Researcher: A lone tyrosine sits in a loop of the mostly helical site on our target, Structural protein 2.

The target sequence is: MKKEDFKFDFKALERMEDNGIYFGDLNERDYHSLALFFWACSPKYTLDEILGALIGGLLPVTVAELMEQLVDETKKAIALTAKK

The starting nanobody is: QVQLVESGGGSVQAGGSLRLSCAASGSTSSIVVFGWFRQAPGKEREGVAALITGIGSTYYADSVKGRFTVSLDNAKNTVYLQMNSLKPEDTALYYCAAYSPSGGNRYYDDLFNYWGQGTQVTVSA

Folding the sequences together gives this model.
Amino acid sequence: MKKEDFKFDFKALERMEDNGIYFGDLNERDYHSLALFFWACSPKYTLDEILGALIGGLLPVTVAELMEQLVDETKKAIALTAKK
Amino acid sequence: QVQLVESGGGSVQAGGSLRLSCAASGSTSSIVVFGWFRQAPGKEREGVAALITGIGSTYYADSVKGRFTVSLDNAKNTVYLQMNSLKPEDTALYYCAAYSPSGGNRYYDDLFNYWGQGTQVTVSA
Repeated sequence: MKKEDFKFDFKALERMEDNGIYFGDLNERDYHSLALFFWACSPKYTLDEILGALIGGLLPVTVAELMEQLVDETKKAIALTAKK
Repeated sequence: QVQLVESGGGSVQAGGSLRLSCAASGSTSSIVVFGWFRQAPGKEREGVAALITGIGSTYYADSVKGRFTVSLDNAKNTVYLQMNSLKPEDTALYYCAAYSPSGGNRYYDDLFNYWGQGTQVTVSA
């Protein structure tokens, strides 16, 4: 698994909601919820691959790193929306 | 499915303060980002502040950092913009906006899918 294959952007948020996972309901103590979150950020990998990596401690990214990506995506969106 | 209503605009002298409110109703649990935008006559609209729900991260334009504070009251589904040390250049029509993943278009220049009607802020010298 490569770190660059994980991206928490607005498309990832859409994938989460399409699969019944809401941003406000994320729980880092729930492995299934957490696996679905990482899976939504990396459509290249299957949920089974993500779950196995999560349980094995082999994920190349943290929740905190992915949340920082959403902050950056939000900054871009505000700047581009403003120029319209 | 989401409605936004701004209030709290008005006239104030330079150095004064105002608090804008944006009450959200409808499917508000799906909102991920609240944003405040402003537009002065003859100028392009600009982003002022934003708040990411859940984690509470905020963004501010450089022109308002240290003077403006965005906050959210989850119980009331209301986002606020506290504007302190107001300057004449803050005069504009202020808009509340929201992003929800269920709301359609996902382009960065069209992310915010819900908008209020705007509230006027006028700062006299």

How do they meet?

Modeller: Every structure and outcome here comes from computational prediction of the interface, with nothing measured. Numbering is sequential along each chain. The binder's CDR1 touches target L13, F23 and T74, while CDR2 lies mainly along the target helix from M67 to I78. CDR3 spans both sides, from target F10 and E17 to T81, and the framework rests on target I78, T81 and A82.

Researcher: What do the binder swaps A to L at position 50 and T to Y at position 53 do?

Modeller: Computed binding goes down sharply. In CDR2, A50 originally sits against target I78 and T53 grazes target F23. The variant has no reliable pose, so crowding by either larger side chain is only a guess.

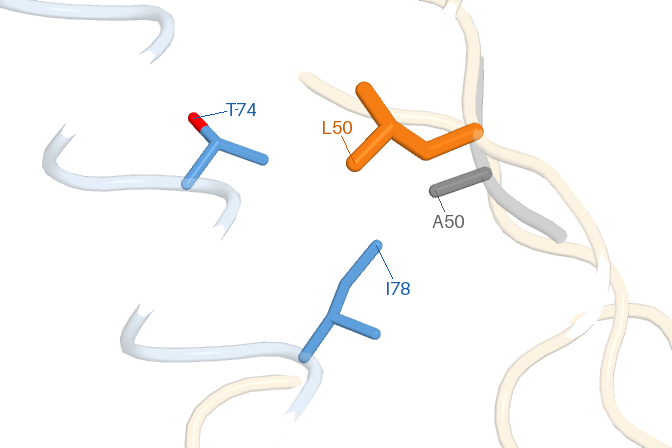
A to L at position 50, with the old side chain gray, the new one orange, and target T74 and I78 blue. Throughout, dashed lines are the polar contacts of just the one model drawn; the text goes by what most predictions agree on, which may be fewer bonds.

Researcher: And V to D at position 32, with Y to F at position 99?

Modeller: The pair is computed to be unfavorable. Binder V32 in CDR1 lies against target L13 and F23, and binder Y99 in CDR3 against target F10. Burying a charge among those hydrophobic residues could be costly, though the variant's placement is uncertain.

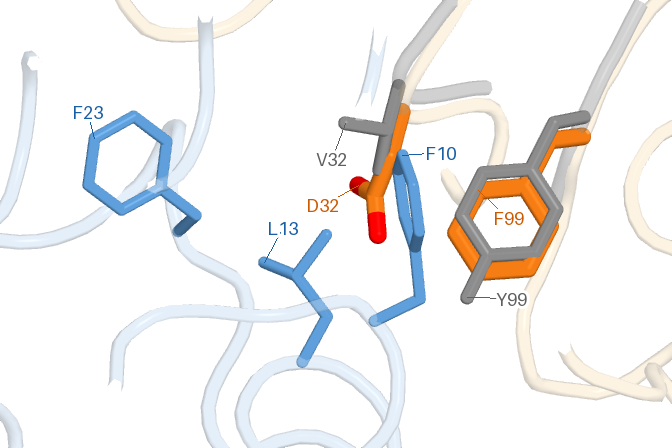
V to D at position 32 and Y to F at position 99, near target F10, L13 and F23.

Researcher: In CDR3, what about S to R at position 102 and Y to L at position 108?

Modeller: Computed binding stays about level. Where S102 grazes target E17, R102 forms a salt bridge with it and hydrogen-bonds to target Y22. L108 keeps the tyrosine's contacts with target F10, A77 and L80 and adds K76, but loses the hydrogen bond to target E73. Gains and losses may cancel, and neither swap is kept.

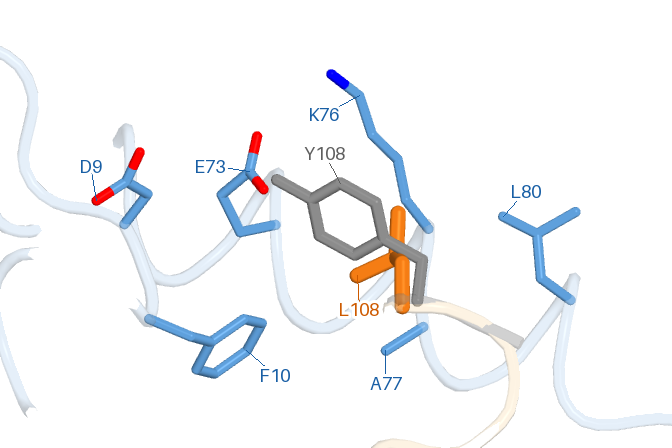
Y to L at position 108, near target F10, E73, K76, A77 and L80.

Researcher: How about S to T at position 30 and F to Y at position 112?

Modeller: That is computed to be strongly unfavorable. Binder S30 in CDR1 only brushes target E17, whereas F112 in CDR3 presses on target I78 and T81. An added hydroxyl may fit poorly there, but no dependable pose shows this.

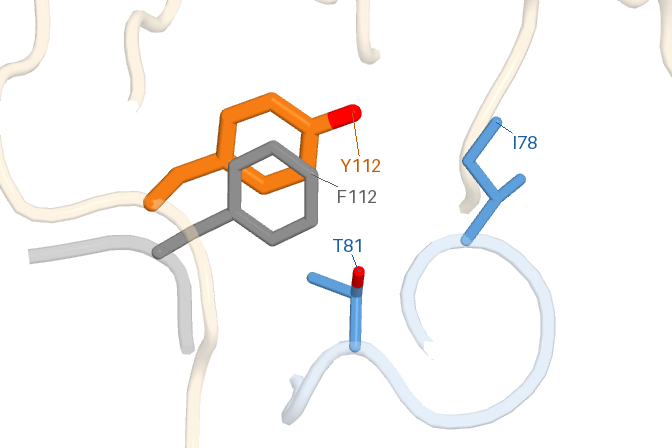
F to Y at position 112, beside target I78 and T81.

Researcher: What of S to L at position 57 and D to W at position 109?

Modeller: Computed binding is essentially unchanged, so the starting design remains the current lead. In CDR2, L57 firms up a faint contact with target V71. In CDR3, W109 trades contact with target L80 for a backbone hydrogen bond to target A82, and binder R106 loses its salt bridge to target E14.

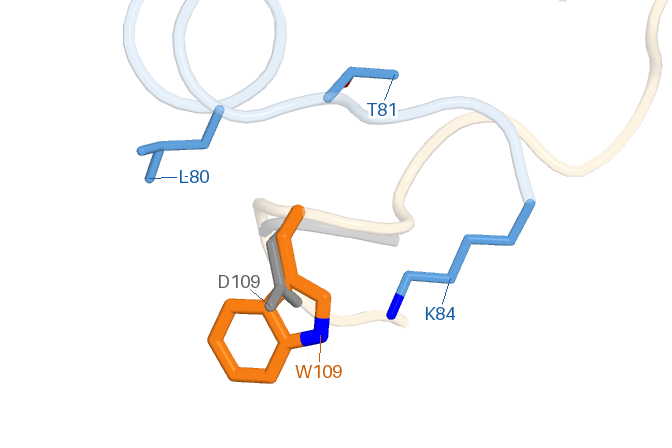
D to W at position 109, near target L80, T81 and K84.

Researcher: And S to T at position 102, with D to G at position 109?

Modeller: Computed binding goes up, making this the current lead. T102 meets target E17 more fully than serine does. G109 gives up target L80, while binder D110 reaches target K84 and binder Y108 leaves target F10 and L80. Glycine may let the loop resettle, but either swap could be responsible.

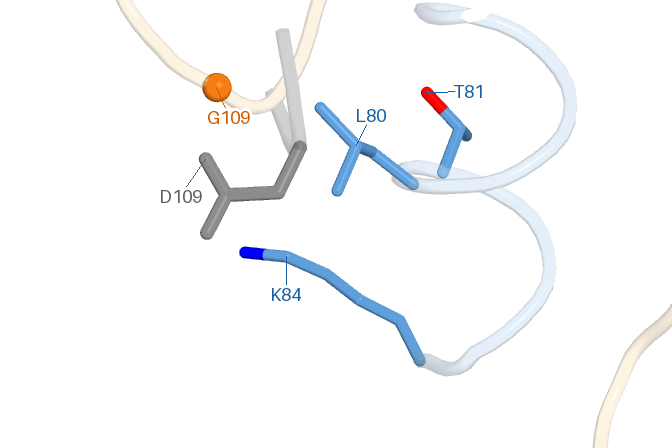
D to G at position 109, near target L80, T81 and K84.

Researcher: What follows from S to R at position 30 and N to D at position 105?

Modeller: The variant is computed to be favorable, and both swaps carry forward. S30 has no steady contact, but R30 forms a salt bridge with target E17 and lies against Y22, the target's loop tyrosine. D105 in CDR3 loses a faint touch on target E14. Arginine's reach and charge are the likelier explanation.

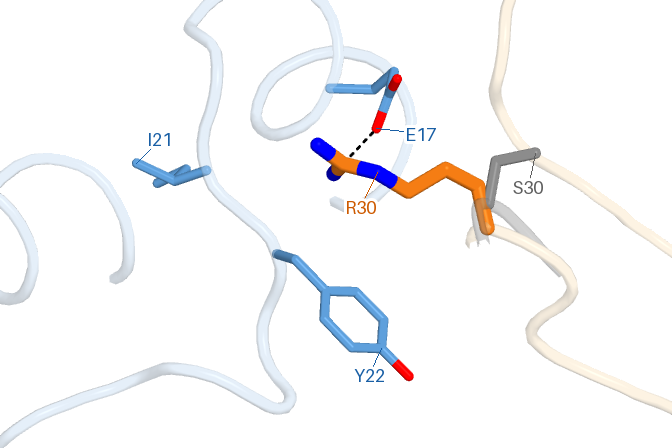
S to R at position 30, with target E17, I21 and Y22.

Researcher: Suppose we take R to S at position 30 and T to S at position 102?

Modeller: Computed binding goes down. S30 loses arginine's hold on target E17 and Y22, while binder position 102 grazes E17 either way. This supports a role for R30 without isolating it.

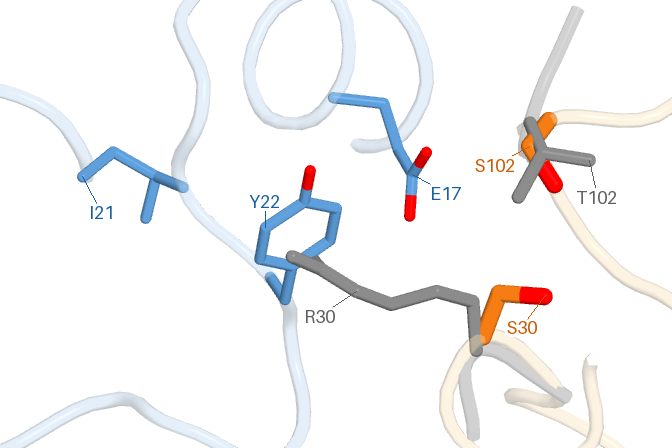
R to S at position 30 and T to S at position 102, with target E17, I21 and Y22.

Researcher: What about I to V at position 52 and G to V at position 109?

Modeller: Together they are computed to be unfavorable. I52 in CDR2 spans target F23, L70, V71 and T74, and the shorter valine misses L70 and V71. V109 also loses the backbone hydrogen bond that glycine now makes to target K84. Either loss could matter.

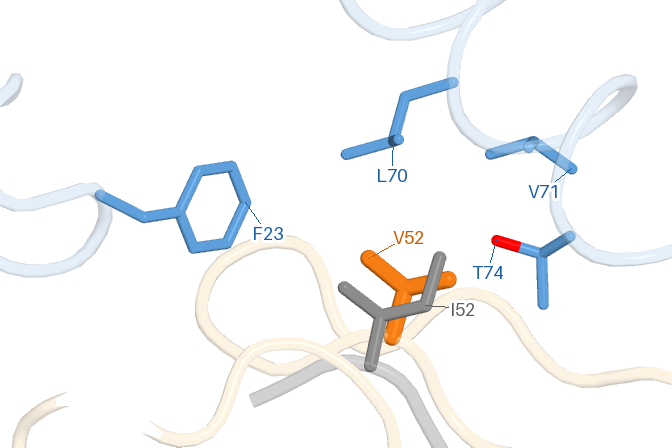
I to V at position 52, among target F23, L70, V71 and T74.

Researcher: And I to T at position 31, with Y to K at position 59?

Modeller: Here computed binding goes down. Y59 in CDR2 rests on target K75 and I78, whereas lysine merely skims target V71, perhaps repelled by K75. In CDR1, T31 loses a light touch on target Y22.

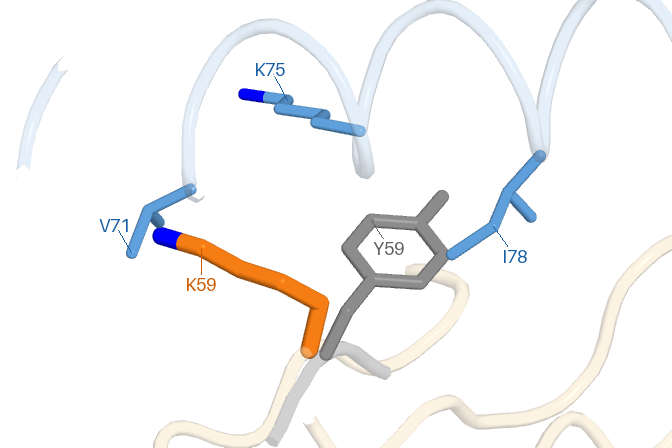
Y to K at position 59, near target V71, K75 and I78.

Researcher: How do I to Q at position 52 and I to V at position 55 fare?

Modeller: These CDR2 swaps are computed to be unfavorable. Q52 hydrogen-bonds to the backbone of target V71 but leaves target F23 and T74, and V55 loses isoleucine's faint contacts. A polar bond seems poor compensation in this hydrophobic patch.

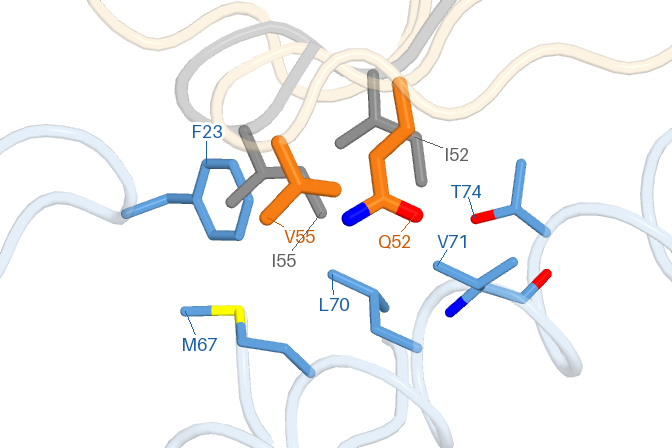
I to Q at position 52 and I to V at position 55, with target F23, M67, L70, V71 and T74.

Researcher: What happens with Y to P at position 107 and Y to L at position 108?

Modeller: Computed binding goes up, and this becomes the current lead. Neither tyrosine has steady contact by now, nor does P107, but L108 nestles against target F10, K76, A77 and L80. The same leucine brings no net gain in the earlier variant, where Y108 is already engaged. Its value may therefore depend on the surrounding loop, which proline could stiffen.

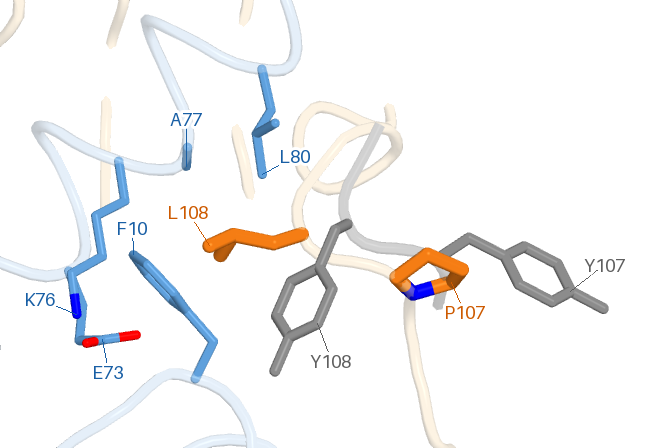
Y to P at position 107 and Y to L at position 108, with target F10, K76, A77 and L80.

Researcher: And R to Y at position 30, with P to Y at position 101?

Modeller: Computed binding goes down a long way. Y30 loses the salt bridge to target E17 and the hydrogen bond to target Y22. Y101 keeps proline's contacts with target L13, E14 and E17, but binder T102 and G103 lose backbone hydrogen bonds to E14. Proline may hold that stretch of CDR3 in shape.

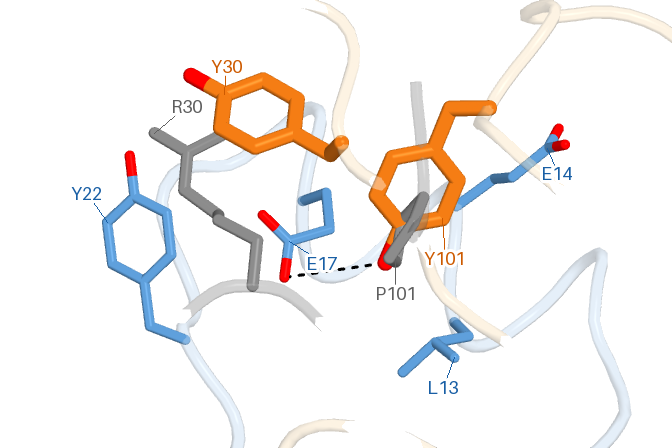
R to Y at position 30 and P to Y at position 101, with target L13, E14, E17 and Y22.

Researcher: What of Y to W at position 59 and L to N at position 108?

Modeller: This variant is computed to be highly unfavorable. W59 still covers target K75 and I78, but polar N108 abandons target F10, K76, A77 and L80. The lost hydrophobic packing is the more plausible cause.

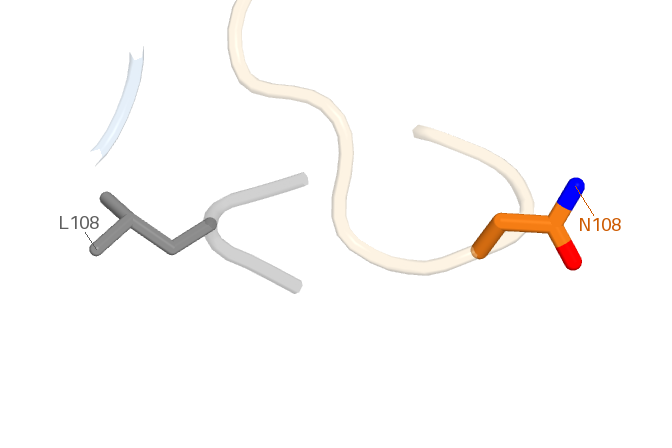
L to N at position 108, with the old binder laid onto the new pose and no target residue near enough to draw.

Researcher: How about L to W at position 108 and F to H at position 112?

Modeller: Computed binding goes down steeply, and the variant cannot be placed with confidence. Tryptophan may be too bulky for leucine's spot by target F10 and A77, and histidine too polar to replace phenylalanine against target I78 and T81.

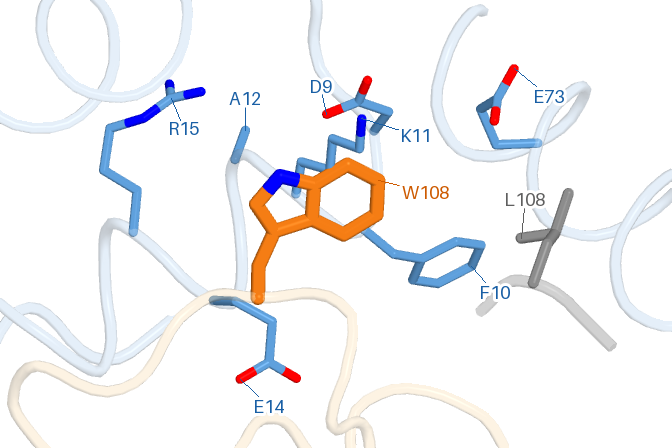
L to W at position 108, laid onto the earlier design's pose, near target F10, K11, E14 and E73.

Researcher: And Y to L at position 59, with G to Y at position 104?

Modeller: The pair is computed to be favorable and joins the current lead. L59 keeps target K75 and exchanges target I78 for T74, which binder V33 also regains. Y104 in CDR3 retains glycine's backbone hydrogen bond to target E14. These modest shifts don't clearly explain the gain.

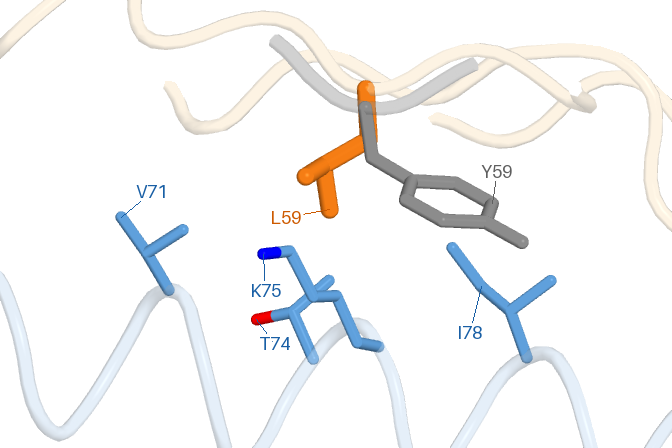
Y to L at position 59, beside target V71, T74, K75 and I78.

Researcher: What do I to P at position 52 and T to I at position 53 do?

Modeller: Computed binding goes down. P52 keeps target T74 but loses F23, L70 and V71, while binder position 53 only brushes target F23 either way. Proline probably covers too little of the patch.

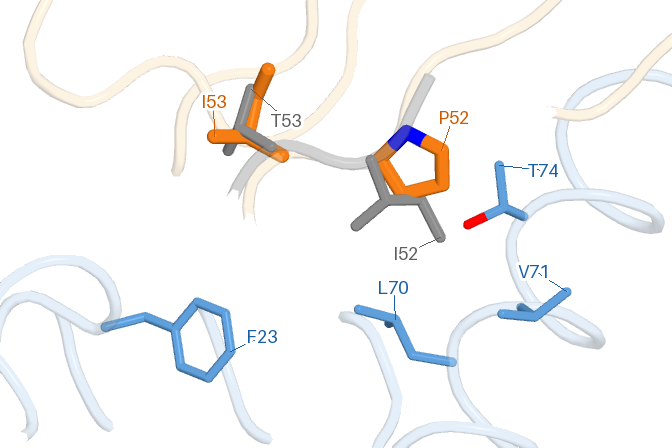
I to P at position 52 and T to I at position 53, with target F23, L70, V71 and T74.

Researcher: What about V to L at position 32 and I to V at position 55?

Modeller: They are computed to be unfavorable. V55 keeps target M67 and adds F8, F23 and L70, but L32 shifts from target F23 toward E14 and E17. Binder R30 leaves target E17 and Y22 for D18. The larger leucine may nudge CDR1 out of place.

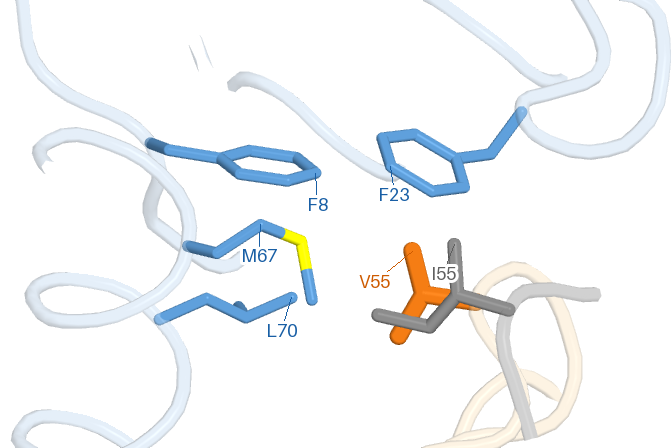
I to V at position 55, with the old binder laid onto the new pose, near target F8, F23, M67 and L70.

Researcher: Which design comes out best overall?

Modeller: The one carrying R30, L59, T102, Y104, D105, P107, L108 and G109. Its computed binding is far above the start's, and its interface is confidently predicted.

Its sequence is: QVQLVESGGGSVQAGGSLRLSCAASGSTSRIVVFGWFRQAPGKEREGVAALITGIGSTLYADSVKGRFTVSLDNAKNTVYLQMNSLKPEDTALYYCAAYSPTGYDRPLGDLFNYWGQGTQVTVSA

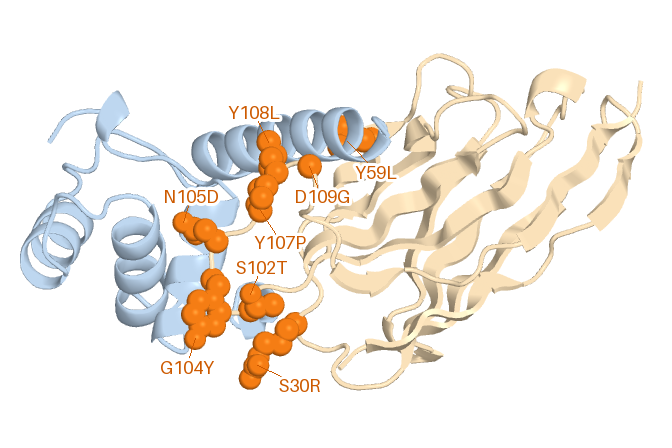
The whole final complex, with the target pale blue, the binder pale orange, and side chains that differ from the start as orange spheres.

Researcher: So what does this target want from a binder?

Modeller: The predictions favor well-fitted hydrophobic side chains along the helices, though paired swaps make each preference an inference. They favor isoleucine at binder position 52 against target F23, L70, V71 and T74, valine at 32 against target L13 and F23, and leucine at 108 against target F10, A77 and L80. Leucine at 59 suits target T74 and K75. Small binder A50 and aromatic F112 cover target I78, helped by framework F37.

At the acidic part of the site, they favor arginine at binder position 30 for target E17 and neighboring Y22, and proline at 101, with the following backbone hydrogen-bonding to target E14.

They disfavor variants with polar or charged replacements at binder positions 32, 52, 59, 108 and 112, shorter side chains at 52, or extra bulk at 32, 50 and 101. New contacts alone do not ensure better predicted binding, especially when established ones are lost.